The target is a LamG domain-containing protein, with this sequence: MEFWVKKDKIQWNDGLIEVLVNLTSKNKNGSIFIVKDSDNKLKFFHVLLGKGRTNVELDVSDLSSSETHHIAATWSVSKKETALYIDGGKKIAKSKIKY

The starting binder is a nanobody, with this sequence: QVQLVESGGGLVQAGGSLRLSCAASGFTFSNHPMYWYRQAPGKEREWVAAINKGGDTTRYADSVKGRFTISRDNAKNTVYLQMNSLKPEDTAVYYCNVQYVTPEYPLNNYWGQGTQVTVSA

Modelled complex:
């Protein structure tokens, strides 16, 4: 999944929580969360009910709030990997799927 | 168990002032941002103010900027809302709120019971 955060919509370094994505499947079998946490990290959570969860995070305290930023979050069954990308890969974090 | 207990509400004339307090327990208060919300009768709960864990960054809703000040005392596990130049439109139940992320649940949200603020014309 991918989306843009328009300039002046979020303060990346203010120590406050901002939820960017909160999606639960219709049958509630899975959930996706993308949140700017109070530690000024962008965190991607992928949760499968009854199986487990995985998450990745990136420090975003240095992102400019006056610029638009591109966010991409991916998960791959074949690679058993979750990933978070900012601005086409200027910042990247990856984690193994643990379920 | 997380507990938030608001106090300091009451009846005040327009133009007056009140200071709300929120005593917090059951979590490491100094590690978390804190929030004030309010809910007027027949309306949805709305955000009022936020403060980061260190107290050096604050945010306010446009309707209260310049009149309300959020602050905190980490030694007393307490967050405050100083409300000046009160208007009848500020009449609401005011709620203290903490939000945080855990590995078990991405967003945890806890509320106090609220304190009533009534501003008479």
């Amino acid at each position: 999944m991918e989306f843009w955060v328009k300039k002046d919509k979020i303060q990346w370094n203010d120590g406050l929580i901002e939820v960017l994505v909160n999606l639960t499947s219709k049958n509630k079998n899975g959930s996706i969360f993308i949140v700017k946490d109070s530690d000024n990290k962008l965190k991607f959570f992928h949760v499968l009910l009854g199986k487990g969860r995985t998450n990745v995070e990136l420090d975003v305290s240095d992102l400019s709030s006056s610029e638009t930023h591109h966010i991409a979050a991916t998960w791959s069954v074949s690679k058993k990997e979750t990933a978070l990308y900012i601005d086409g890969g200027k910042k990247i974090a990856k984690s193994k799927i643990k379920y | 168990q997380v507990q938030l207990v608001e106090s300091g509400g009451g009846l005040v004339q327009a133009g007056g002032s009140l200071r709300l307090s929120c005593a917090a327990s059951g979590f490491t208060f100094s590690n978390h941002p804190m929030y004030w919300y309010r809910q007027a009768p027949g309306k949805e709960r709305e955000w009022v103010a936020a403060i980061n864990k260190g107290g050096d960054t604050t945010r306010y809703a446009d309707s209260v900027k310049g009149r309300f000040t959020i602050s905190r005392d980490n030694a007393k596990n307490t967050v405050y809302l100083q409300m000046n130049s009160l208007k009848p439109e500020d009449t609401a139940v005011y709620y203290c709120n903490v939000q945080y992320v855990t590995p078990e649940y991405p967003l945890n949200n806890y509320w106090g019971q609220g304190t009533q603020v009534t501003v008479s014309a």

All structures and binding outcomes described here are computed predictions, not measurements.

The first design makes the substitution Pro33→Leu in the binder's CDR1 (numbering is sequential along each chain), and its predicted hold on the target is far weaker. Pro33 rests against target loop residues Leu16 and Ser38, whereas the leucine variant cannot be placed reliably on the target. A plausible inference is that leucine is too bulky for this spot. The starting nanobody remains the incumbent, the best design so far and the base for the next.

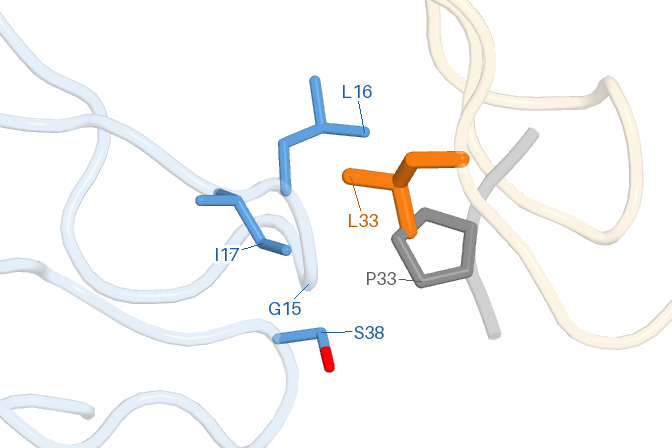
Pro33→Leu beside target Gly15, Leu16, Ile17 and Ser38, with the old side chain gray, the new one orange and target residues blue. Here and below, any dashes link polar atoms that lie close in one sampled model; the description keeps to bonds found in a majority of the models.

After Tyr35→Asp in CDR1 and Glu104→Gln in CDR3, the binder is predicted to hold on about as tightly as the incumbent does. Aspartate gives up the tyrosine's hydrogen bond to the backbone of target Ile17, while binder Gln99 gains contact with that residue, perhaps compensating. Position 104 keeps its backbone hydrogen bond to target Arg53, a kind of bond that needs no particular side chain. Neither substitution is kept.

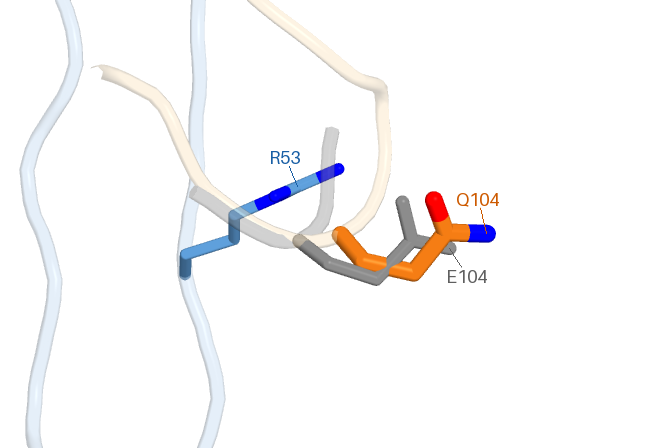
Glu104→Gln beside target Arg53.

Pro103→Trp, in CDR3, is worth a look because it doesn't move predicted binding. Both residues make a backbone hydrogen bond to target Arg53, and the large indole ring finds no additional contact. There appears to be room here, but bulk alone earns nothing, and proline stays.

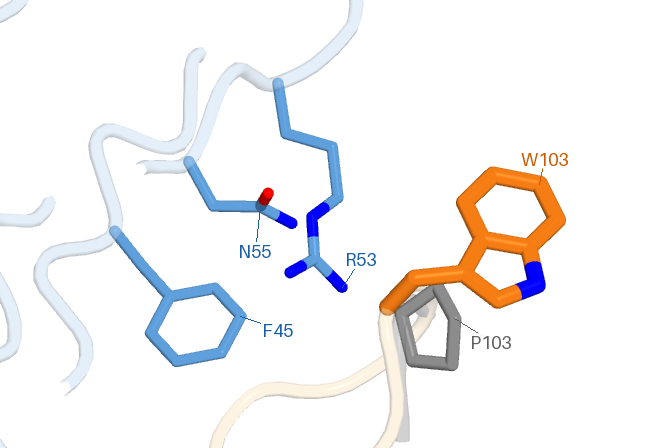
Pro103→Trp with target Phe45, Arg53 and Asn55.

The next design carries Val101→Ile in CDR3; computed binding is preserved. Valine lies against Asp37 and Phe45 on the target's strands, and isoleucine, one carbon larger, also reaches target Val35. Meanwhile binder Glu104 loses its backbone hydrogen bond to target Arg53. The gain and loss may offset each other, and the incumbent stands.

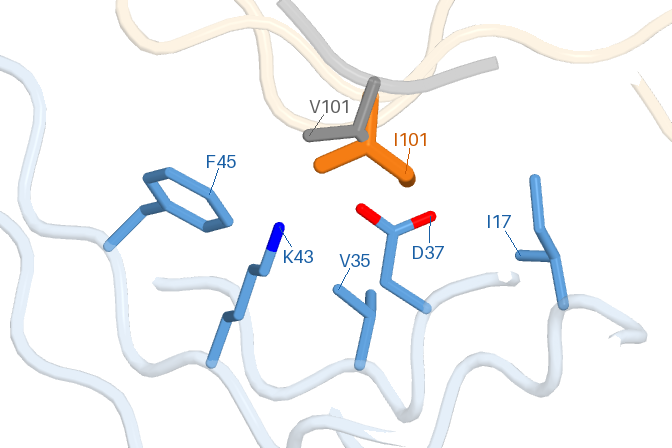
Val101→Ile among target Ile17, Val35, Asp37, Lys43 and Phe45.

Tyr100→Asp, also in CDR3, leaves predicted affinity about where it is. Tyrosine only grazes target Ile17, as does aspartate, although binder Pro33 and Val101 now settle against that residue. Exchanging an aromatic ring for a small charged group with so little effect suggests that this side chain lies outside the core of the interface. The substitution is set aside.

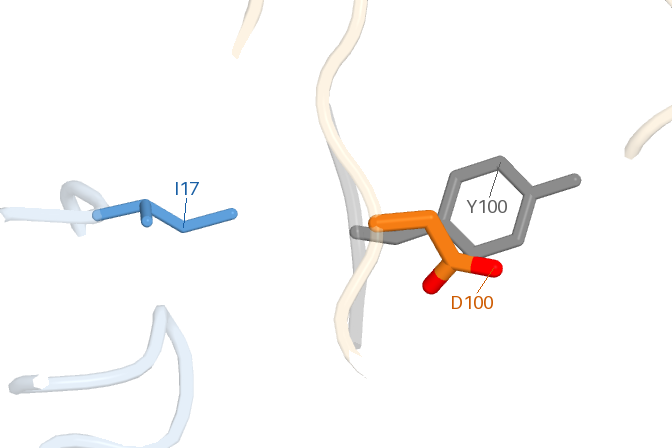
Tyr100→Asp next to target Ile17.

Swapped into the incumbent, Tyr100→Met and Val101→Leu do not appreciably alter modelled binding. Methionine makes no lasting contact, and leucine meets the same target residues as valine, Asp37 and Phe45. A backbone hydrogen bond to target Arg53 passes from binder Glu104 to Thr102, and binder Pro33 picks up target Ile17. Position 101 seems to accept several aliphatic shapes, but neither substitution is carried forward.

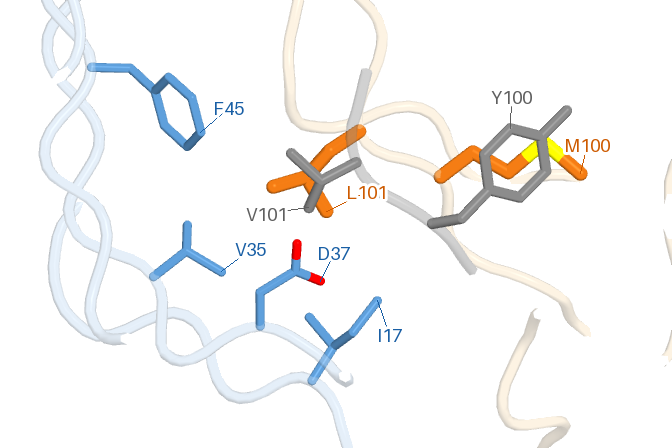
Val101→Leu and Tyr100→Met with target Ile17, Val35, Asp37 and Phe45.

In the design combining Pro33→Leu with Pro103→Gln, the binder's predicted hold is far weaker. No dependable complex emerges, so the fate of the prolines' contacts with target Leu16, Ser38 and Arg53 cannot be read. Leucine at 33 has the same effect alone and could account for the whole loss, which leaves glutamine at 103 unjudged. Both are dropped.

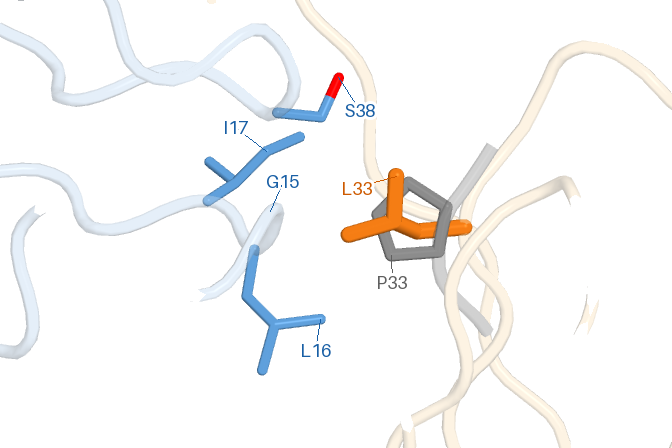
Pro33→Leu near target Gly15, Leu16, Ile17 and Ser38.

After Tyr100→Leu and Tyr105→Ile in CDR3, the binder is expected to hold the target about as tightly as the incumbent does. The tyrosines merely brush target Ile17 and Arg53, respectively, and their replacements make no consistent contact, while binder Pro33 again gains target Ile17. Neither ring appears to contribute much, and the incumbent is unchanged.

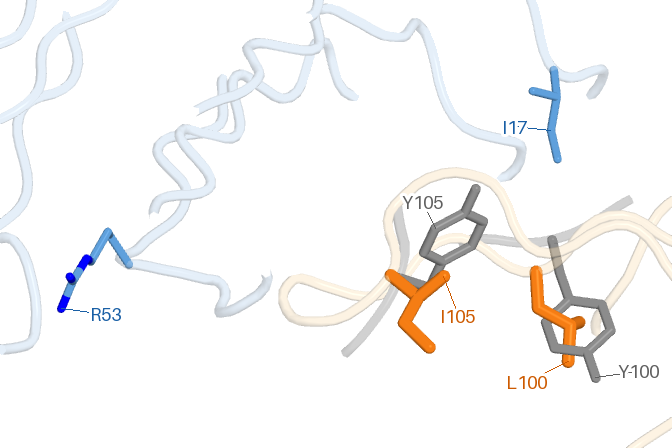
Tyr105→Ile and Tyr100→Leu with target Ile17 and Arg53.

Pairing Pro33→Leu with Tyr105→Asp is instructive because it greatly impairs predicted binding. Where Pro33 sits against target Leu16 and Ser38 and Tyr105 skims target Arg53, the variant has no trustworthy placement. The leucine is the likely cause, since it gives this result with or without a companion, though a cost from aspartate cannot be excluded. The pair is discarded.

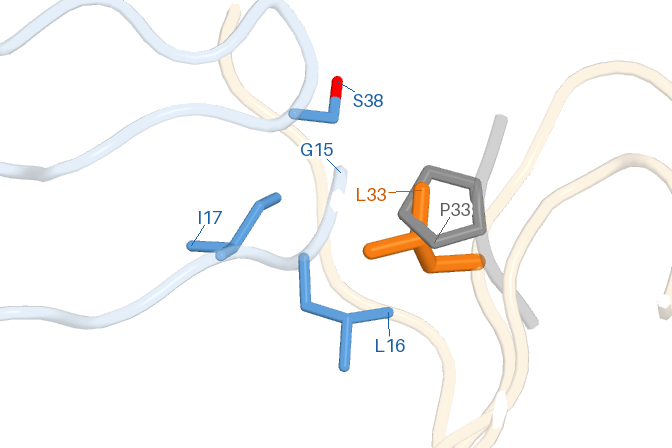
Pro33→Leu with target Gly15, Leu16, Ile17 and Ser38.

The next design carries Tyr105→His alone; predicted binding is preserved. Histidine, like tyrosine, has only a glancing contact with target Arg53. A smaller, more polar ring probably matters little at the edge of the interface, and tyrosine is retained.

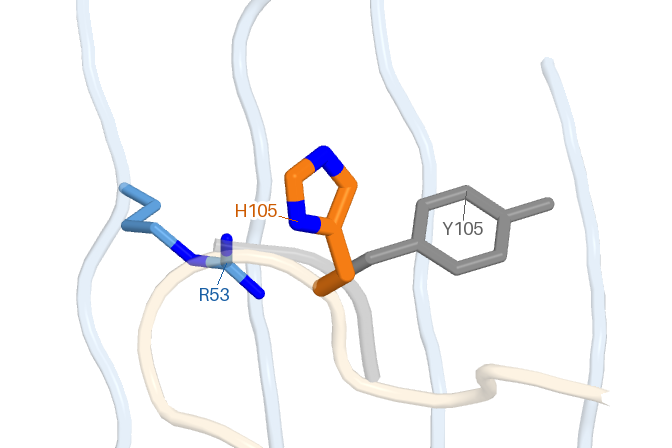
Tyr105→His beside target Arg53.

Pro106→Leu, in CDR3, improves predicted affinity. Proline lies against the target's strand residues Phe33 and Phe45, and leucine has the same partners, so the contacts alone do not explain the gain. Its longer, more flexible side chain may fit the aromatic surface better, or removing the proline ring may let the loop relax. This design becomes the incumbent.

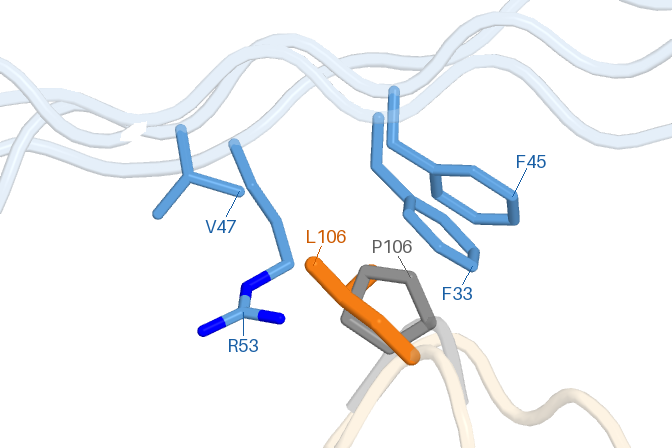
Pro106→Leu with target Phe33, Phe45, Val47 and Arg53.

Introduced into the new incumbent, Pro33→Ala and the CDR2 substitution Arg59→His severely impair modelled binding. In the incumbent, Pro33 touches target Ser38, while Arg59 forms a salt bridge with target Asp14 and leans on target Leu16. The variant yields no reliable complex. Histidine is shorter and mostly uncharged, so it would struggle to keep the salt bridge, but its effect cannot be separated from the alanine's. Neither is kept.

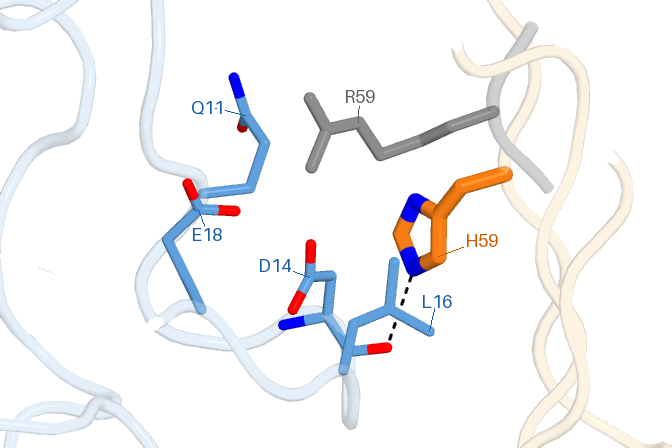
Arg59→His with target Gln11, Asp14, Leu16 and Glu18.

In the design with Arg59→Trp and Val101→Glu, the predicted hold on the target is far weaker. Tryptophan removes the charge that pairs with target Asp14. Glutamate replaces a valine that now nestles among target Phe33, Val35, Asp37 and Phe45, and would bring a negative charge to a largely hydrophobic patch beside an aspartate. Either could explain why no convincing arrangement is found, and both are rejected.

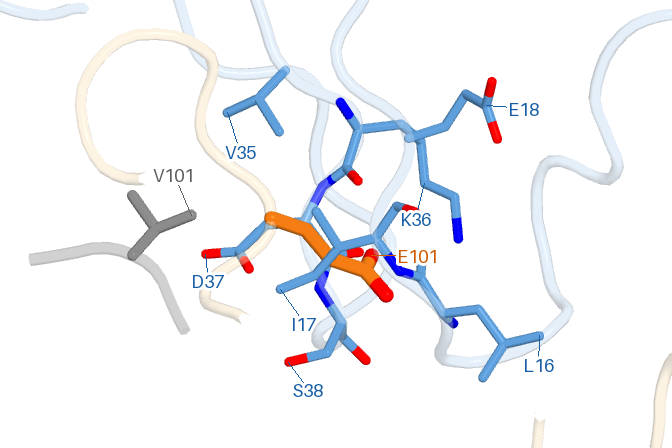
Val101→Glu, with the variant laid onto the earlier design's pose, near target Leu16, Ile17, Val35, Asp37 and Ser38.

After Leu106→Gln, the binder is predicted to hold on about as tightly as the incumbent does. Leucine's packing against target Phe33 and Phe45 gives way to light contact with Phe45 and Arg53. Binder Thr57 also leaves target Asp14, and binder Pro103 loses its hydrogen bond to target Arg53. In return, binder Pro33 meets target Leu16, and binder Tyr35 and Gln99 meet target Ile17. This redistribution may cover the loss, and leucine stays.

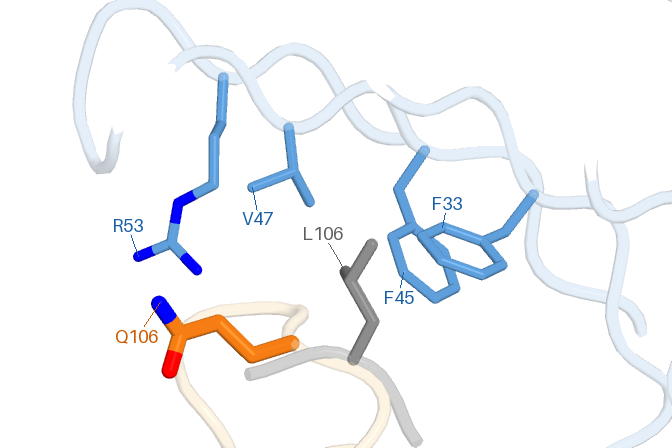
Leu106→Gln with target Phe33, Phe45, Val47 and Arg53.

Gln99→Lys, in CDR3, deserves attention because it doesn't shift expected binding. Lysine presses against target Ile17, which glutamine scarcely reaches, and binder Pro33, Arg59 and Tyr105 gain target Leu16, Gln11 and Phe45, respectively. However, binder Val101 loses target Val35, binder Leu106 loses target Phe33, and binder Pro103 loses its hydrogen bond to target Arg53. New contacts seem to come at the expense of old ones, and the substitution is not adopted.

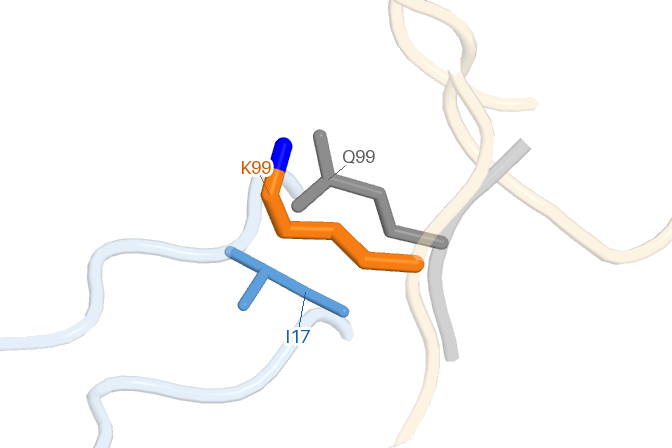
Gln99→Lys next to target Ile17.

The next design carries Pro33→Ser and Pro103→Ile; predicted binding is enhanced. Isoleucine keeps the backbone hydrogen bond to target Arg53 and adds packing against target Phe45 and Arg53, while binder Leu106 extends to target Val47. Serine trades proline's contact with target Ser38 for a light touch on Gly15, Leu16 and Ser38. The added hydrophobic packing is an attractive explanation, but neither substitution is tested alone, so the credit belongs to the pair. Both join Leu106 in the new incumbent.

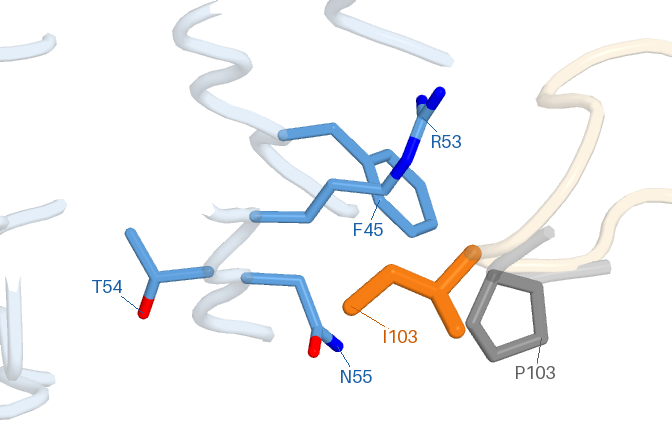
Pro103→Ile with target Phe45, Arg53, Thr54 and Asn55.

Tyr35→Val together with Glu104→Trp sharply weakens predicted affinity. Valine cannot supply the tyrosine's hydrogen bond to the backbone of target Ile17, and tryptophan adds bulk where glutamate only skirts target Arg53. Yet the earlier design with Asp35 loses that bond at no evident cost, so its absence is an incomplete explanation. Without a credible model of the complex, the cause stays open, and the incumbent stands.

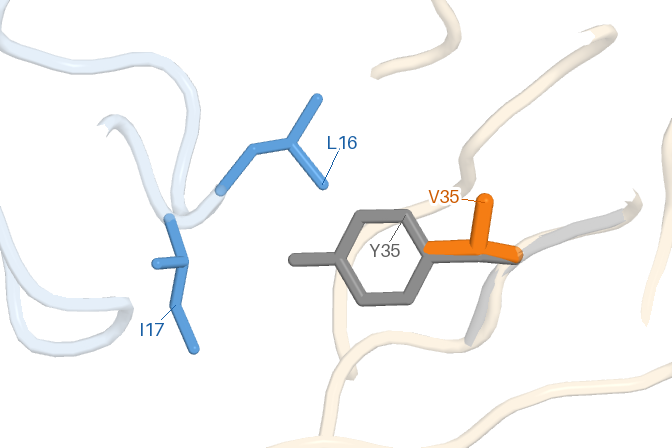
Tyr35→Val, with the variant laid onto the earlier design's pose, beside target Leu16 and Ile17.

Swapped into the incumbent alone, Val101→Arg greatly impairs computed binding. Valine fits among target Phe33, Val35, Asp37 and Phe45, while the arginine variant finds no settled position. Although target Asp37 might seem to invite a positive partner, the tolerance of isoleucine and leucine suggests a hydrophobic site ill suited to a long, charged side chain. Valine is retained.

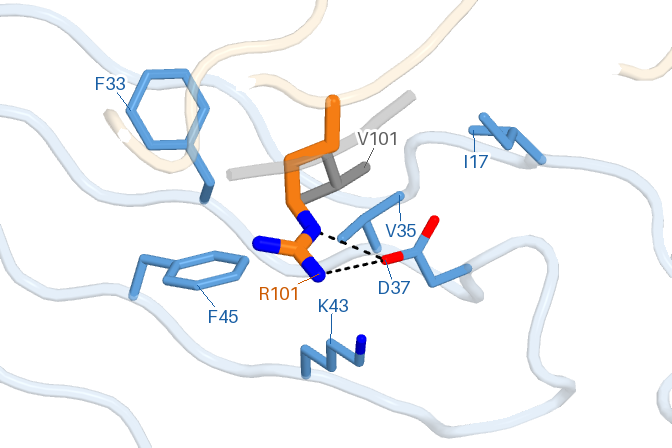
Val101→Arg among target Ile17, Phe33, Val35, Asp37, Lys43 and Phe45.

In the Leu106→Val design, the binder's predicted hold is weaker. Leucine spans target Phe33, Phe45 and Val47, but valine makes no stable contact. Binder Ile103 loses target Phe45 and its hydrogen bond to target Arg53, and binder Asn52 leaves target Gly15. A new hydrogen bond from binder Ser33 to that glycine's backbone, and contacts from binder Tyr35 and Gln99 to target Ile17, apparently fall short of compensating. Since glutamine is tolerated here, valine's shorter reach or its branching near the backbone may be the problem. Leucine stays.

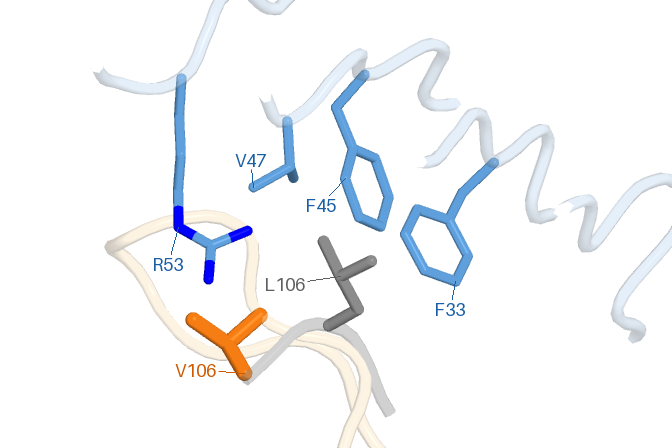
Leu106→Val with target Phe33, Phe45, Val47 and Arg53.

The best design overall carries Pro33→Ser, Pro103→Ile and Pro106→Leu. It is predicted to bind far better than the starting nanobody, with moderate confidence in the modelled interface.

Its sequence is: QVQLVESGGGLVQAGGSLRLSCAASGFTFSNHSMYWYRQAPGKEREWVAAINKGGDTTRYADSVKGRFTISRDNAKNTVYLQMNSLKPEDTAVYYCNVQYVTIEYLLNNYWGQGTQVTVSA

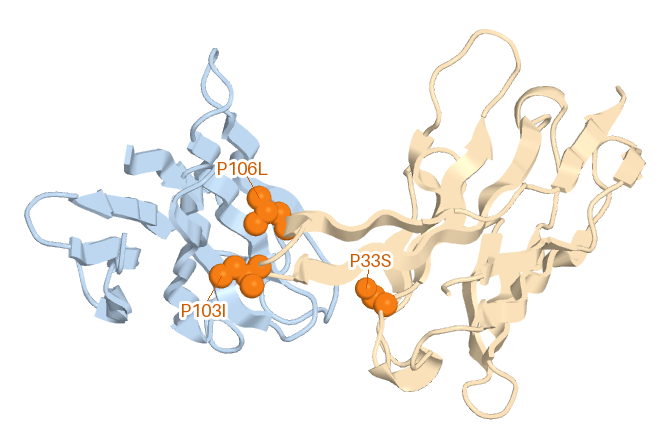
The whole final complex, with the target pale blue, the binder pale orange and the side chains that differ from the start as orange spheres.

Against this target, the predictions favor a CDR3 that lays aliphatic side chains across the strand surface formed by target Phe33, Val35, Phe45 and Val47. Binder position 101 suits valine, with isoleucine or leucine about as good. Position 106 favors leucine over proline or valine, though the tolerance of glutamine suggests that reach matters as well as hydrophobicity. Isoleucine at 103, favored together with serine at 33, combines packing with a backbone hydrogen bond to target Arg53, and binder Leu107 adds contact with target Phe33.

Along the target loop from Asp14 to Ile17, the favored binder keeps a positively charged Arg59 opposite the aspartate and a hydrogen bond from Tyr35 to the loop's backbone, although neither is tested alone. Binder Ala50, Asn52 and Thr57 also line this loop. Position 33 accepts proline or serine, but smallness is no guarantee, since alanine fares poorly alongside His59.

The predictions argue against leucine at binder position 33, arginine and probably glutamate at 101, valine at 106, and the combination of Val35 with Trp104, and they suggest caution in replacing Arg59. The substitutions tried at binder positions 99, 100 and 105 offer no predicted gain, even where they create new contacts.